# Side-chain chemistry at a minibinder interface with DinB

A surface that mixes exposed nonpolar groups with charged side chains and accessible backbone poses a chemical problem: a binder must cover the nonpolar parts without depriving the polar ones of hydrogen-bond partners. The damage-inducible protein DinB from Mucilaginibacter presented such a surface to a 92-residue minibinder. All structures and mutational effects described here came from computational assessment of the interface, and none was measured experimentally.

Target sequence: MKAYFIKLFDYNKFATQQILTAMADKDTPAVTIKLMTHLLTTELVWLERCSLATPTMTTPWPEPLSIDQCKQLVSPRHQAWTSFIDELSEADFDKVIPYHSFAGDYYENQLNEIITHVINHGTHTRAQIGQQLKFAGAQTLPITDYSYYLRLLNS

Starting binder sequence: GDDDDGGSTAGETPEQKLARLLKMLKDQFDWFFRNLPKALENYLKKRAELIASGASGAALDAALAQYLKDVRFAFTRLYNQSTSILAAIAAV

The two are predicted to dock like this:
Amino acid sequence: MKAYFIKLFDYNKFATQQILTAMADKDTPAVTIKLMTHLLTTELVWLERCSLATPTMTTPWPEPLSIDQCKQLVSPRHQAWTSFIDELSEADFDKVIPYHSFAGDYYENQLNEIITHVINHGTHTRAQIGQQLKFAGAQTLPITDYSYYLRLLNS
Amino acid sequence: GDDDDGGSTAGETPEQKLARLLKMLKDQFDWFFRNLPKALENYLKKRAELIASGASGAALDAALAQYLKDVRFAFTRLYNQSTSILAAIAAV
Repeated sequence: MKAYFIKLFDYNKFATQQILTAMADKDTPAVTIKLMTHLLTTELVWLERCSLATPTMTTPWPEPLSIDQCKQLVSPRHQAWTSFIDELSEADFDKVIPYHSFAGDYYENQLNEIITHVINHGTHTRAQIGQQLKFAGAQTLPITDYSYYLRLLNS
Repeated sequence: GDDDDGGSTAGETPEQKLARLLKMLKDQFDWFFRNLPKALENYLKKRAELIASGASGAALDAALAQYLKDVRFAFTRLYNQSTSILAAIAAV
């Protein structure tokens, strides 16, 4: 399970870097920067919940970062997640992680399900960014399909 | 997830904020006292299964190491989360 999740975070980093490259156009909508900031923030929030770090965020929608600031966060966030996963035992993946939502509601999920959520949330948010880029007139978008990433690895 | 739904505390009175933080603090202690006995129970069950199967001393050591990791996790969570909540209460 460990090696598979590390591969998914390698994919997540690849796909995020592709979207950030597409966002570097001078005409990029402000909403895409807000969405990218949110994506990177949720990666931090979920890692803090799983690692029991002191929470650093009061909202999943902080003030937007610059595109350059977003680019600078990608590798450290990937390293923090992959280092956390690398330290897990197989038994740790079935562990139930309690957390509160930002509204203060109590929830519990298994660690493997939370890791899956972070990857799915990244794909969900990148798709929203891609759609906003298309609405703003982008004629092509980077290919961020997981199956495409797998083909790159095998080439 | 909860991060996309946003969850909102906008318009919350100081009394409502305090009530929310006190509930969050109670939830930390409730989880802690529920999970310590469960961690011990899970370890004792795993240990009994390993002994019954004739498992190696290394397998028994790994089961104990996992139990100690679970105990450290519970105390670390209680400390980090409760100190953060107490700081927020003090700021109300």

In the starting model, the binder's first helix lay against the strand and loop region bearing target Pro98, His100, Gly104, Tyr106 and Glu108. Its second helix ran from target Asp92 and Lys95 to the loop around target Leu52, and its acidic N-terminal tail reached target Arg49, His38 and His121. All mutations were made in the binder, and each variant was compared with the baseline, the best design up to that point.

## The charged patch and the strand face

D70G left computed binding about the same and was not kept. Binder Asp70, in the second helix, had formed a salt bridge with target Lys95 while lying near the like charge of target Asp92. The glycine variant adopted a different pose, in which position 70 only grazed target His100 and Tyr106. Losing an attraction and a repulsion together may have evened out, although the shifted pose complicates that reading.

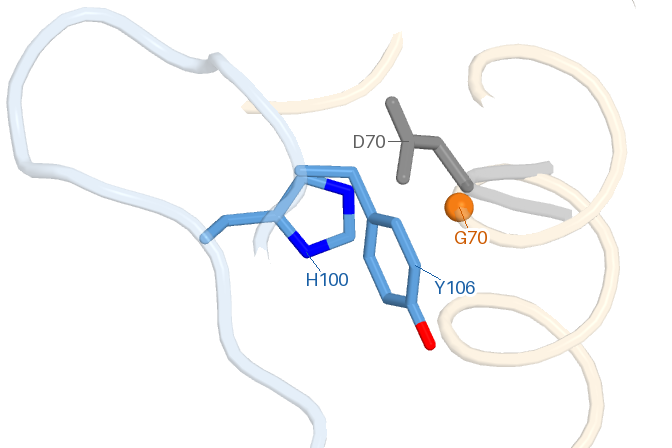
D70G near target His100 and Tyr106, with the old binder laid onto the new pose, the old side chain in gray, the new residue in orange and target residues in blue. Each close-up shows one of several predicted models, with close polar atoms joined by dashes; the text counts only contacts that most of the models share.

The D27R variant was predicted to bind more weakly and was set aside. Binder Asp27, in the first helix, had hydrogen-bonded to target His100 and rested against both that ring and target Tyr106. With arginine, no reliable complex was obtained. A long cationic side chain would plausibly be a poor substitute for a short hydrogen-bond acceptor.

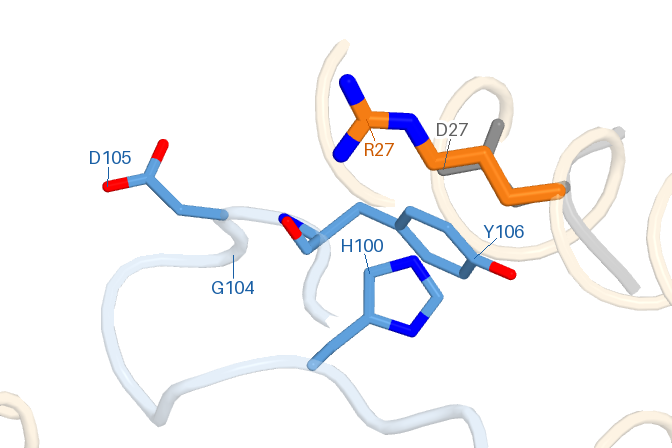
D27R with target His100, Gly104, Asp105 and Tyr106.

With W31F, computed binding went up sharply, and this variant became the baseline. Binder Trp31, in the first helix, had lain against target Pro98, whereas phenylalanine also reached target Val96 and Glu108. Binder Thr9 gained contact with target Ala103 as well. The smaller ring probably settled onto the strand surface more readily than the bulky indole.

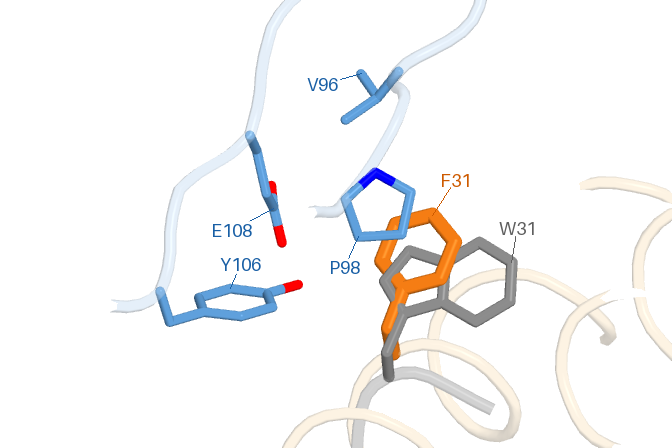
W31F with target Val96, Pro98, Tyr106 and Glu108.

D27T/F31Y ranked far lower than the new baseline and was discarded. It could not be placed on the target with confidence. Threonine may have been too short to reproduce the aspartate's bond to target His100, and tyrosine added a hydroxyl where phenylalanine had met target Val96, Pro98 and Glu108. Either mutation, or both, could have been responsible.

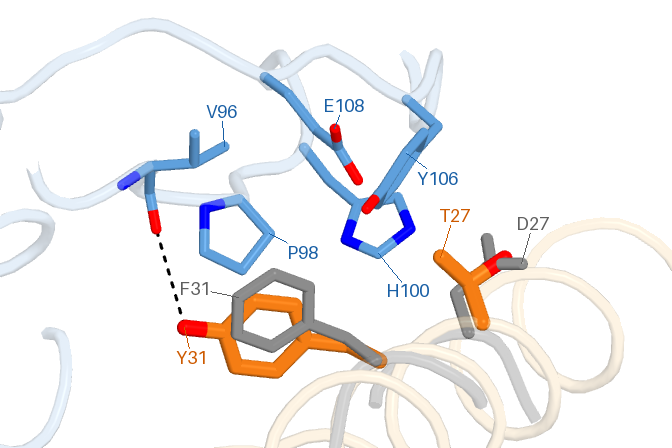
D27T/F31Y with target Val96, Pro98, His100, Tyr106 and Glu108.

K23R made no appreciable difference to predicted binding, so lysine stayed. Binder Lys23, in the first helix, had only brushed target Tyr106, and arginine made similarly slight contact with target Gly104. This was consistent with a charge-preserving exchange at the rim of the interface.

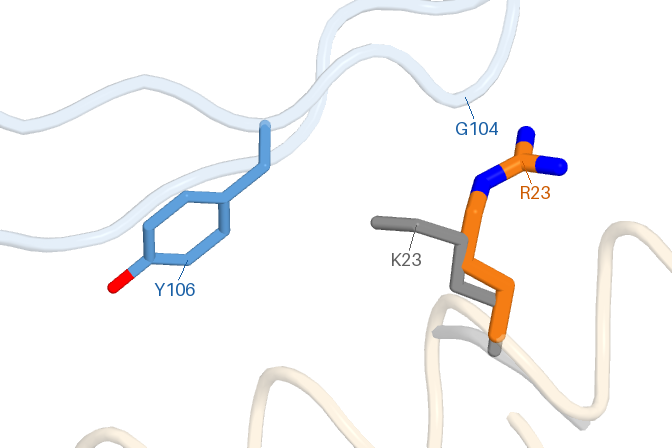
K23R with target Gly104 and Tyr106.

## The second helix, the tail and the interface rim

Computed binding went down with K69Y/R77V, which was not carried forward. Binder Lys69 had formed a salt bridge with target Asp92 and a hydrogen bond to the backbone of target Glu87. Tyrosine hydrogen-bonded to target Asp92 and lay against it and Lys95, but offered no charge. Valine at position 77 kept the arginine's contact with target Pro98 and added Leu52, while giving up a hydrogen bond to the backbone of target Arg49.

Elsewhere, binder Asn80 gained contact with target Leu52, but binder Thr9, Arg20 and Asp27 lost their packing against target Ala103, Gly104 and His100, respectively. The new contacts apparently did not repay the losses, though neither mutation could be singled out.

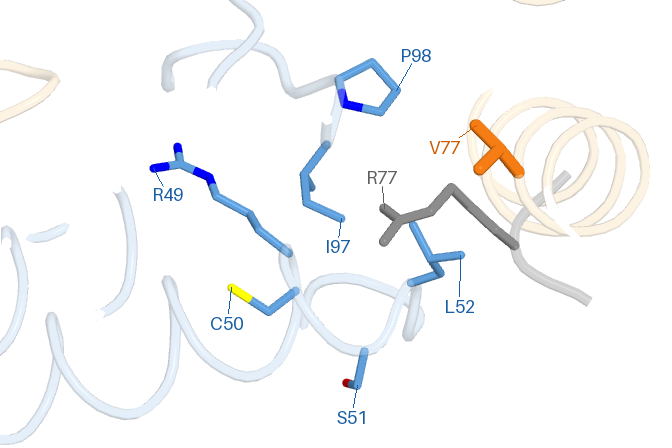
R77V with target Arg49, Cys50, Ser51, Leu52, Ile97 and Pro98.

D4P ranked level with the baseline and was not adopted. Binder Asp4, in the tail, had hydrogen-bonded to target His121, whereas proline found no lasting partner. Binder Arg20 also lost its packing against target Gly104. The tail's hydrogen bond therefore seemed to contribute little, as is common for exposed bonds in flexible segments.

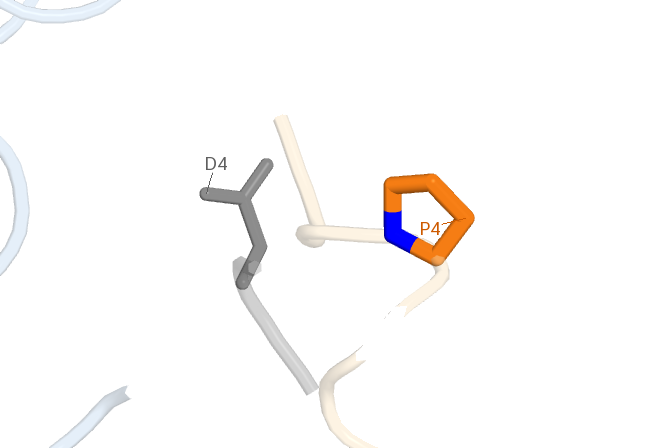
D4P, with the old binder laid onto the new pose and no target residue near enough to be drawn.

The Q28V variant was predicted to bind more tightly and became the baseline, now carrying Q28V/W31F. Glutamine and valine at this first-helix position both only skimmed target His100, so the local contacts did not explain the gain. Binder Arg77 newly rested against target Leu52, which suggested an indirect effect on how the helices sat.

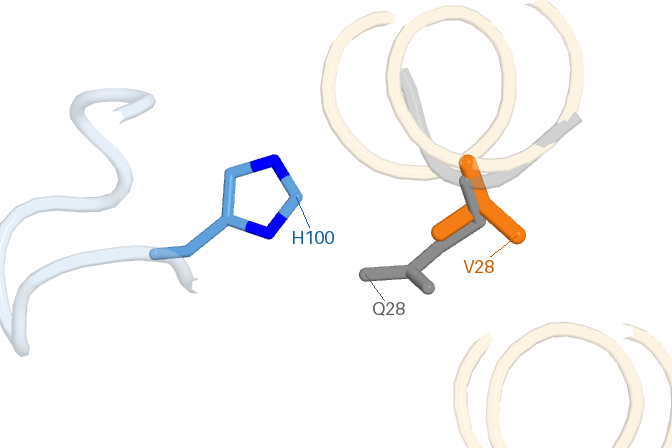
Q28V beside target His100.

R20I sent computed binding down steeply and was rejected. Binder Arg20, in the first helix, had made only glancing contact with target Ala103 and Gly104, yet the isoleucine variant had no dependable binding pose. Such light contacts did not account for so large an effect. A β-branched, nonpolar residue may have suited this part of the helix poorly.

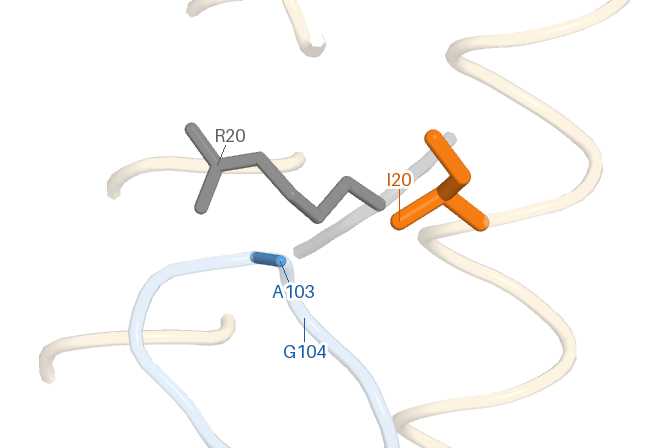
R20I with target Ala103 and Gly104.

For G1D, the ranking was essentially unchanged, and the baseline stood. The binder's terminal glycine had no persistent contact, while aspartate lay against target His124 and hydrogen-bonded to target Gln128. Binder Asp3 also met target Trp46. The cost of ordering a mobile tail may have offset these added interactions.

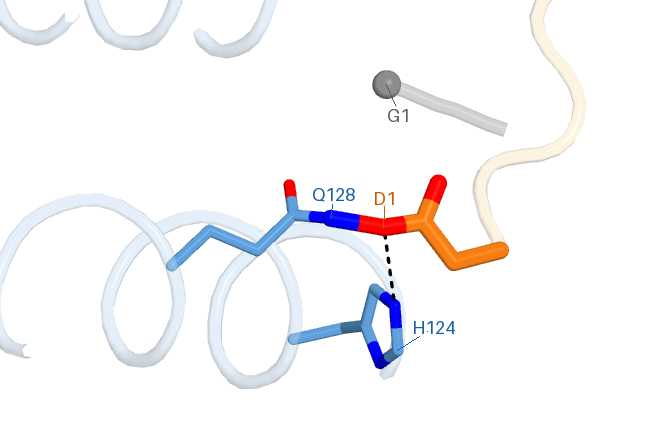
G1D with target His124 and Gln128, the old binder laid onto the new pose.

## Around target Leu52 and His100

F73D was predicted to bind about as tightly as the baseline and was not retained. Both phenylalanine and aspartate at this second-helix position contacted target Leu52, and in the variant binder Lys69 came near the like charge of target Lys95. Tolerance of so drastic a substitution suggested that the aromatic ring was not essential there.

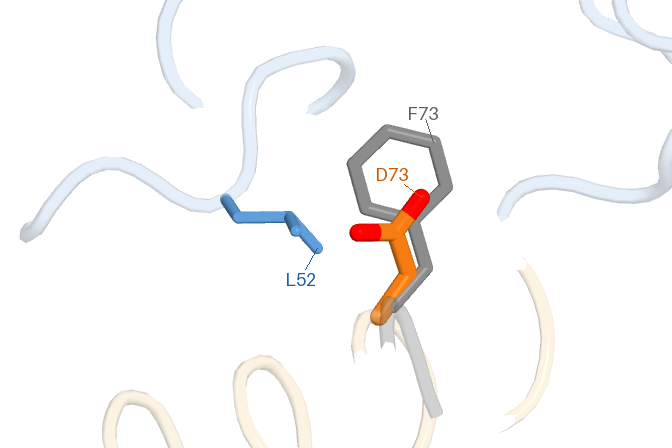
F73D beside target Leu52.

D27Y ranked lower, and aspartate was kept. Tyrosine preserved the contact with target Tyr106 but lost both the hydrogen bond and the packing with target His100. A new backbone hydrogen bond between binder Met24 and target His100 evidently did not compensate. As with arginine, a larger side chain seemed unable to replace the carboxylate.

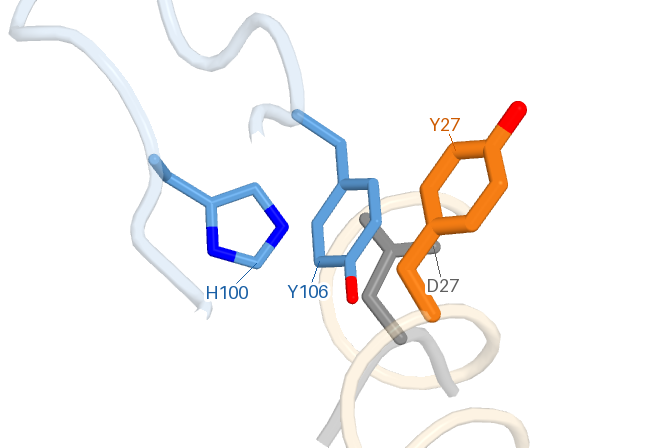
D27Y with target His100 and Tyr106.

The double mutation D27N/F31K was predicted to bind far more weakly and was dropped. Its position on the target was uncertain. Asparagine retained the shape of binder Asp27 but removed its charge beside target His100, while lysine replaced the ring that had covered target Pro98 and Glu108. Any attraction between the lysine and that glutamate was apparently insufficient, but the two mutations' effects could not be separated.

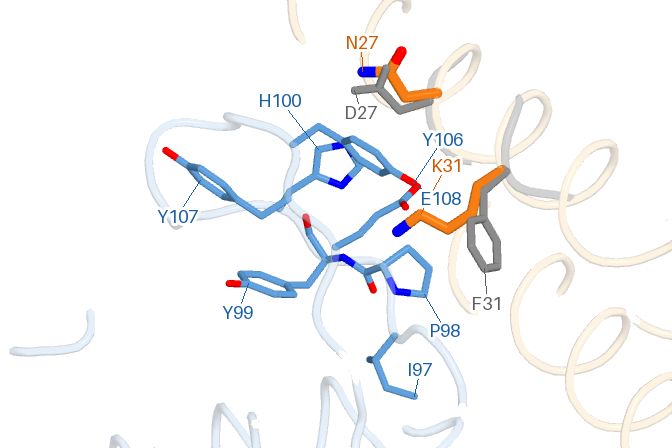
D27N/F31K laid onto the earlier design's pose, with target residues including Pro98, His100, Tyr106 and Glu108.

Computed binding went up with F73M/R77Y, and both mutations joined the baseline. Methionine kept the phenylalanine's contact with target Leu52, and tyrosine, like arginine, spanned target Leu52 and Pro98. Farther along the second helix, binder Asn80 gained packing against target Ala53 and binder Gln81 hydrogen-bonded to that residue's backbone, while binder Thr76 lost contact with target Leu52. An aromatic ring may have suited the nonpolar leucine and proline better than a charged side chain, with flexible methionine accommodating it. Neither mutation was tested alone, so the credit belonged to the pair.

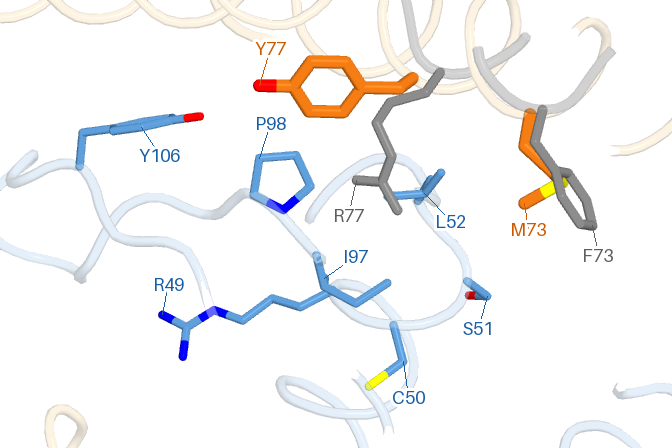
F73M/R77Y with target residues including Arg49, Leu52, Pro98 and Tyr106.

M24K/D27H ranked far lower and was not taken further. Binder Met24, in the first helix, had covered target His100 and Gly104, whereas lysine reached only His100. Histidine at position 27 stayed against target Tyr106 but lacked the hydrogen bond to target His100, and binder Asn80 lost contact with target Ala53. The result matched the other replacements of binder Asp27, although the new charge at position 24 may also have contributed.

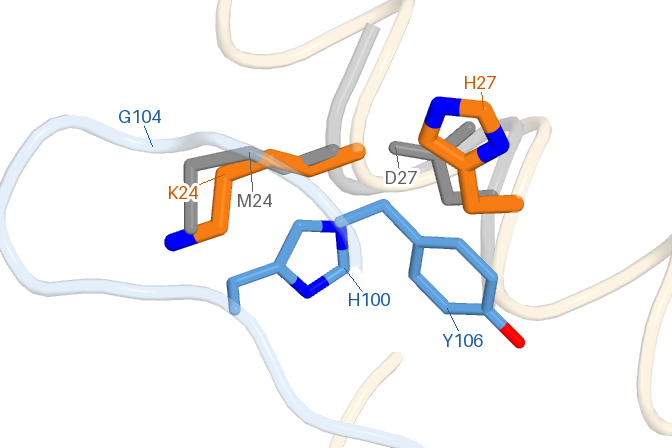
M24K/D27H with target His100, Gly104 and Tyr106.

## The N-terminal tail

D3Y left predicted binding much as it was, and the baseline was retained. Binder Asp3 had made only marginal contact with target His38, Thr42, Trp61 and His121, and tyrosine formed no stable contact at all. Neither side chain appeared to anchor the tail.

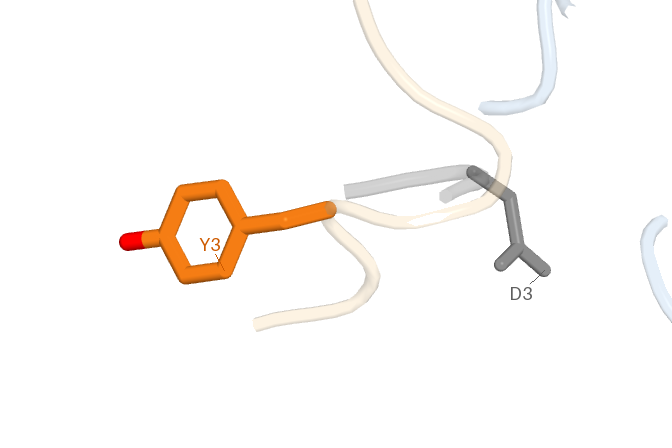
D3Y, with the old binder laid onto the new pose and no target residue within drawing distance.

## The whole interface

The best design overall carried Q28V/W31F/F73M/R77Y. It ranked far higher than the starting binder, and its interface was predicted with confidence.

Final binder sequence: GDDDDGGSTAGETPEQKLARLLKMLKDVFDFFFRNLPKALENYLKKRAELIASGASGAALDAALAQYLKDVRMAFTYLYNQSTSILAAIAAV

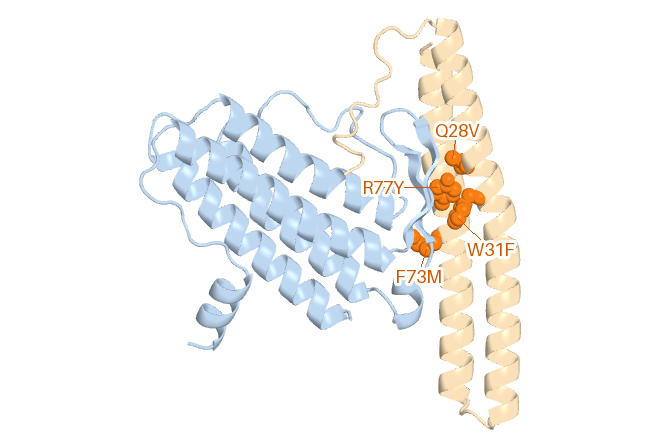
The final complex, with the target in pale blue, the binder in pale orange and side chains that differ from the start as orange spheres.

On the binder's first helix, the predictions favored aspartate at position 27, hydrogen-bonded to target His100, and phenylalanine at position 31, over target Pro98 and Glu108. Valine was preferred to glutamine at position 28, and arginine to isoleucine at position 20, for reasons the direct contacts left open. Binder Met24 lay against target His100 and Gly104, and binder Arg34 paired with target Glu108, although the former was never varied alone and the latter not at all.

On the second helix, the predictions favored binder Met73 and Tyr77 together over the nonpolar patch of target Leu52 and Pro98. Polar residues flanked this pair, with binder Gln66 and Lys69 engaging target Asp92, and binder Asn80 and Gln81 bonding to the backbone of target Leu52 and Ala53. The mutations tried in the tail and at positions 23 and 70 made little difference. The main change to avoid was replacement of binder Asp27, since every variant lacking it ranked lower. Tyrosine or lysine at position 31, lysine at position 24 and K69Y/R77V were also disfavored, though each was seen only in a double mutant.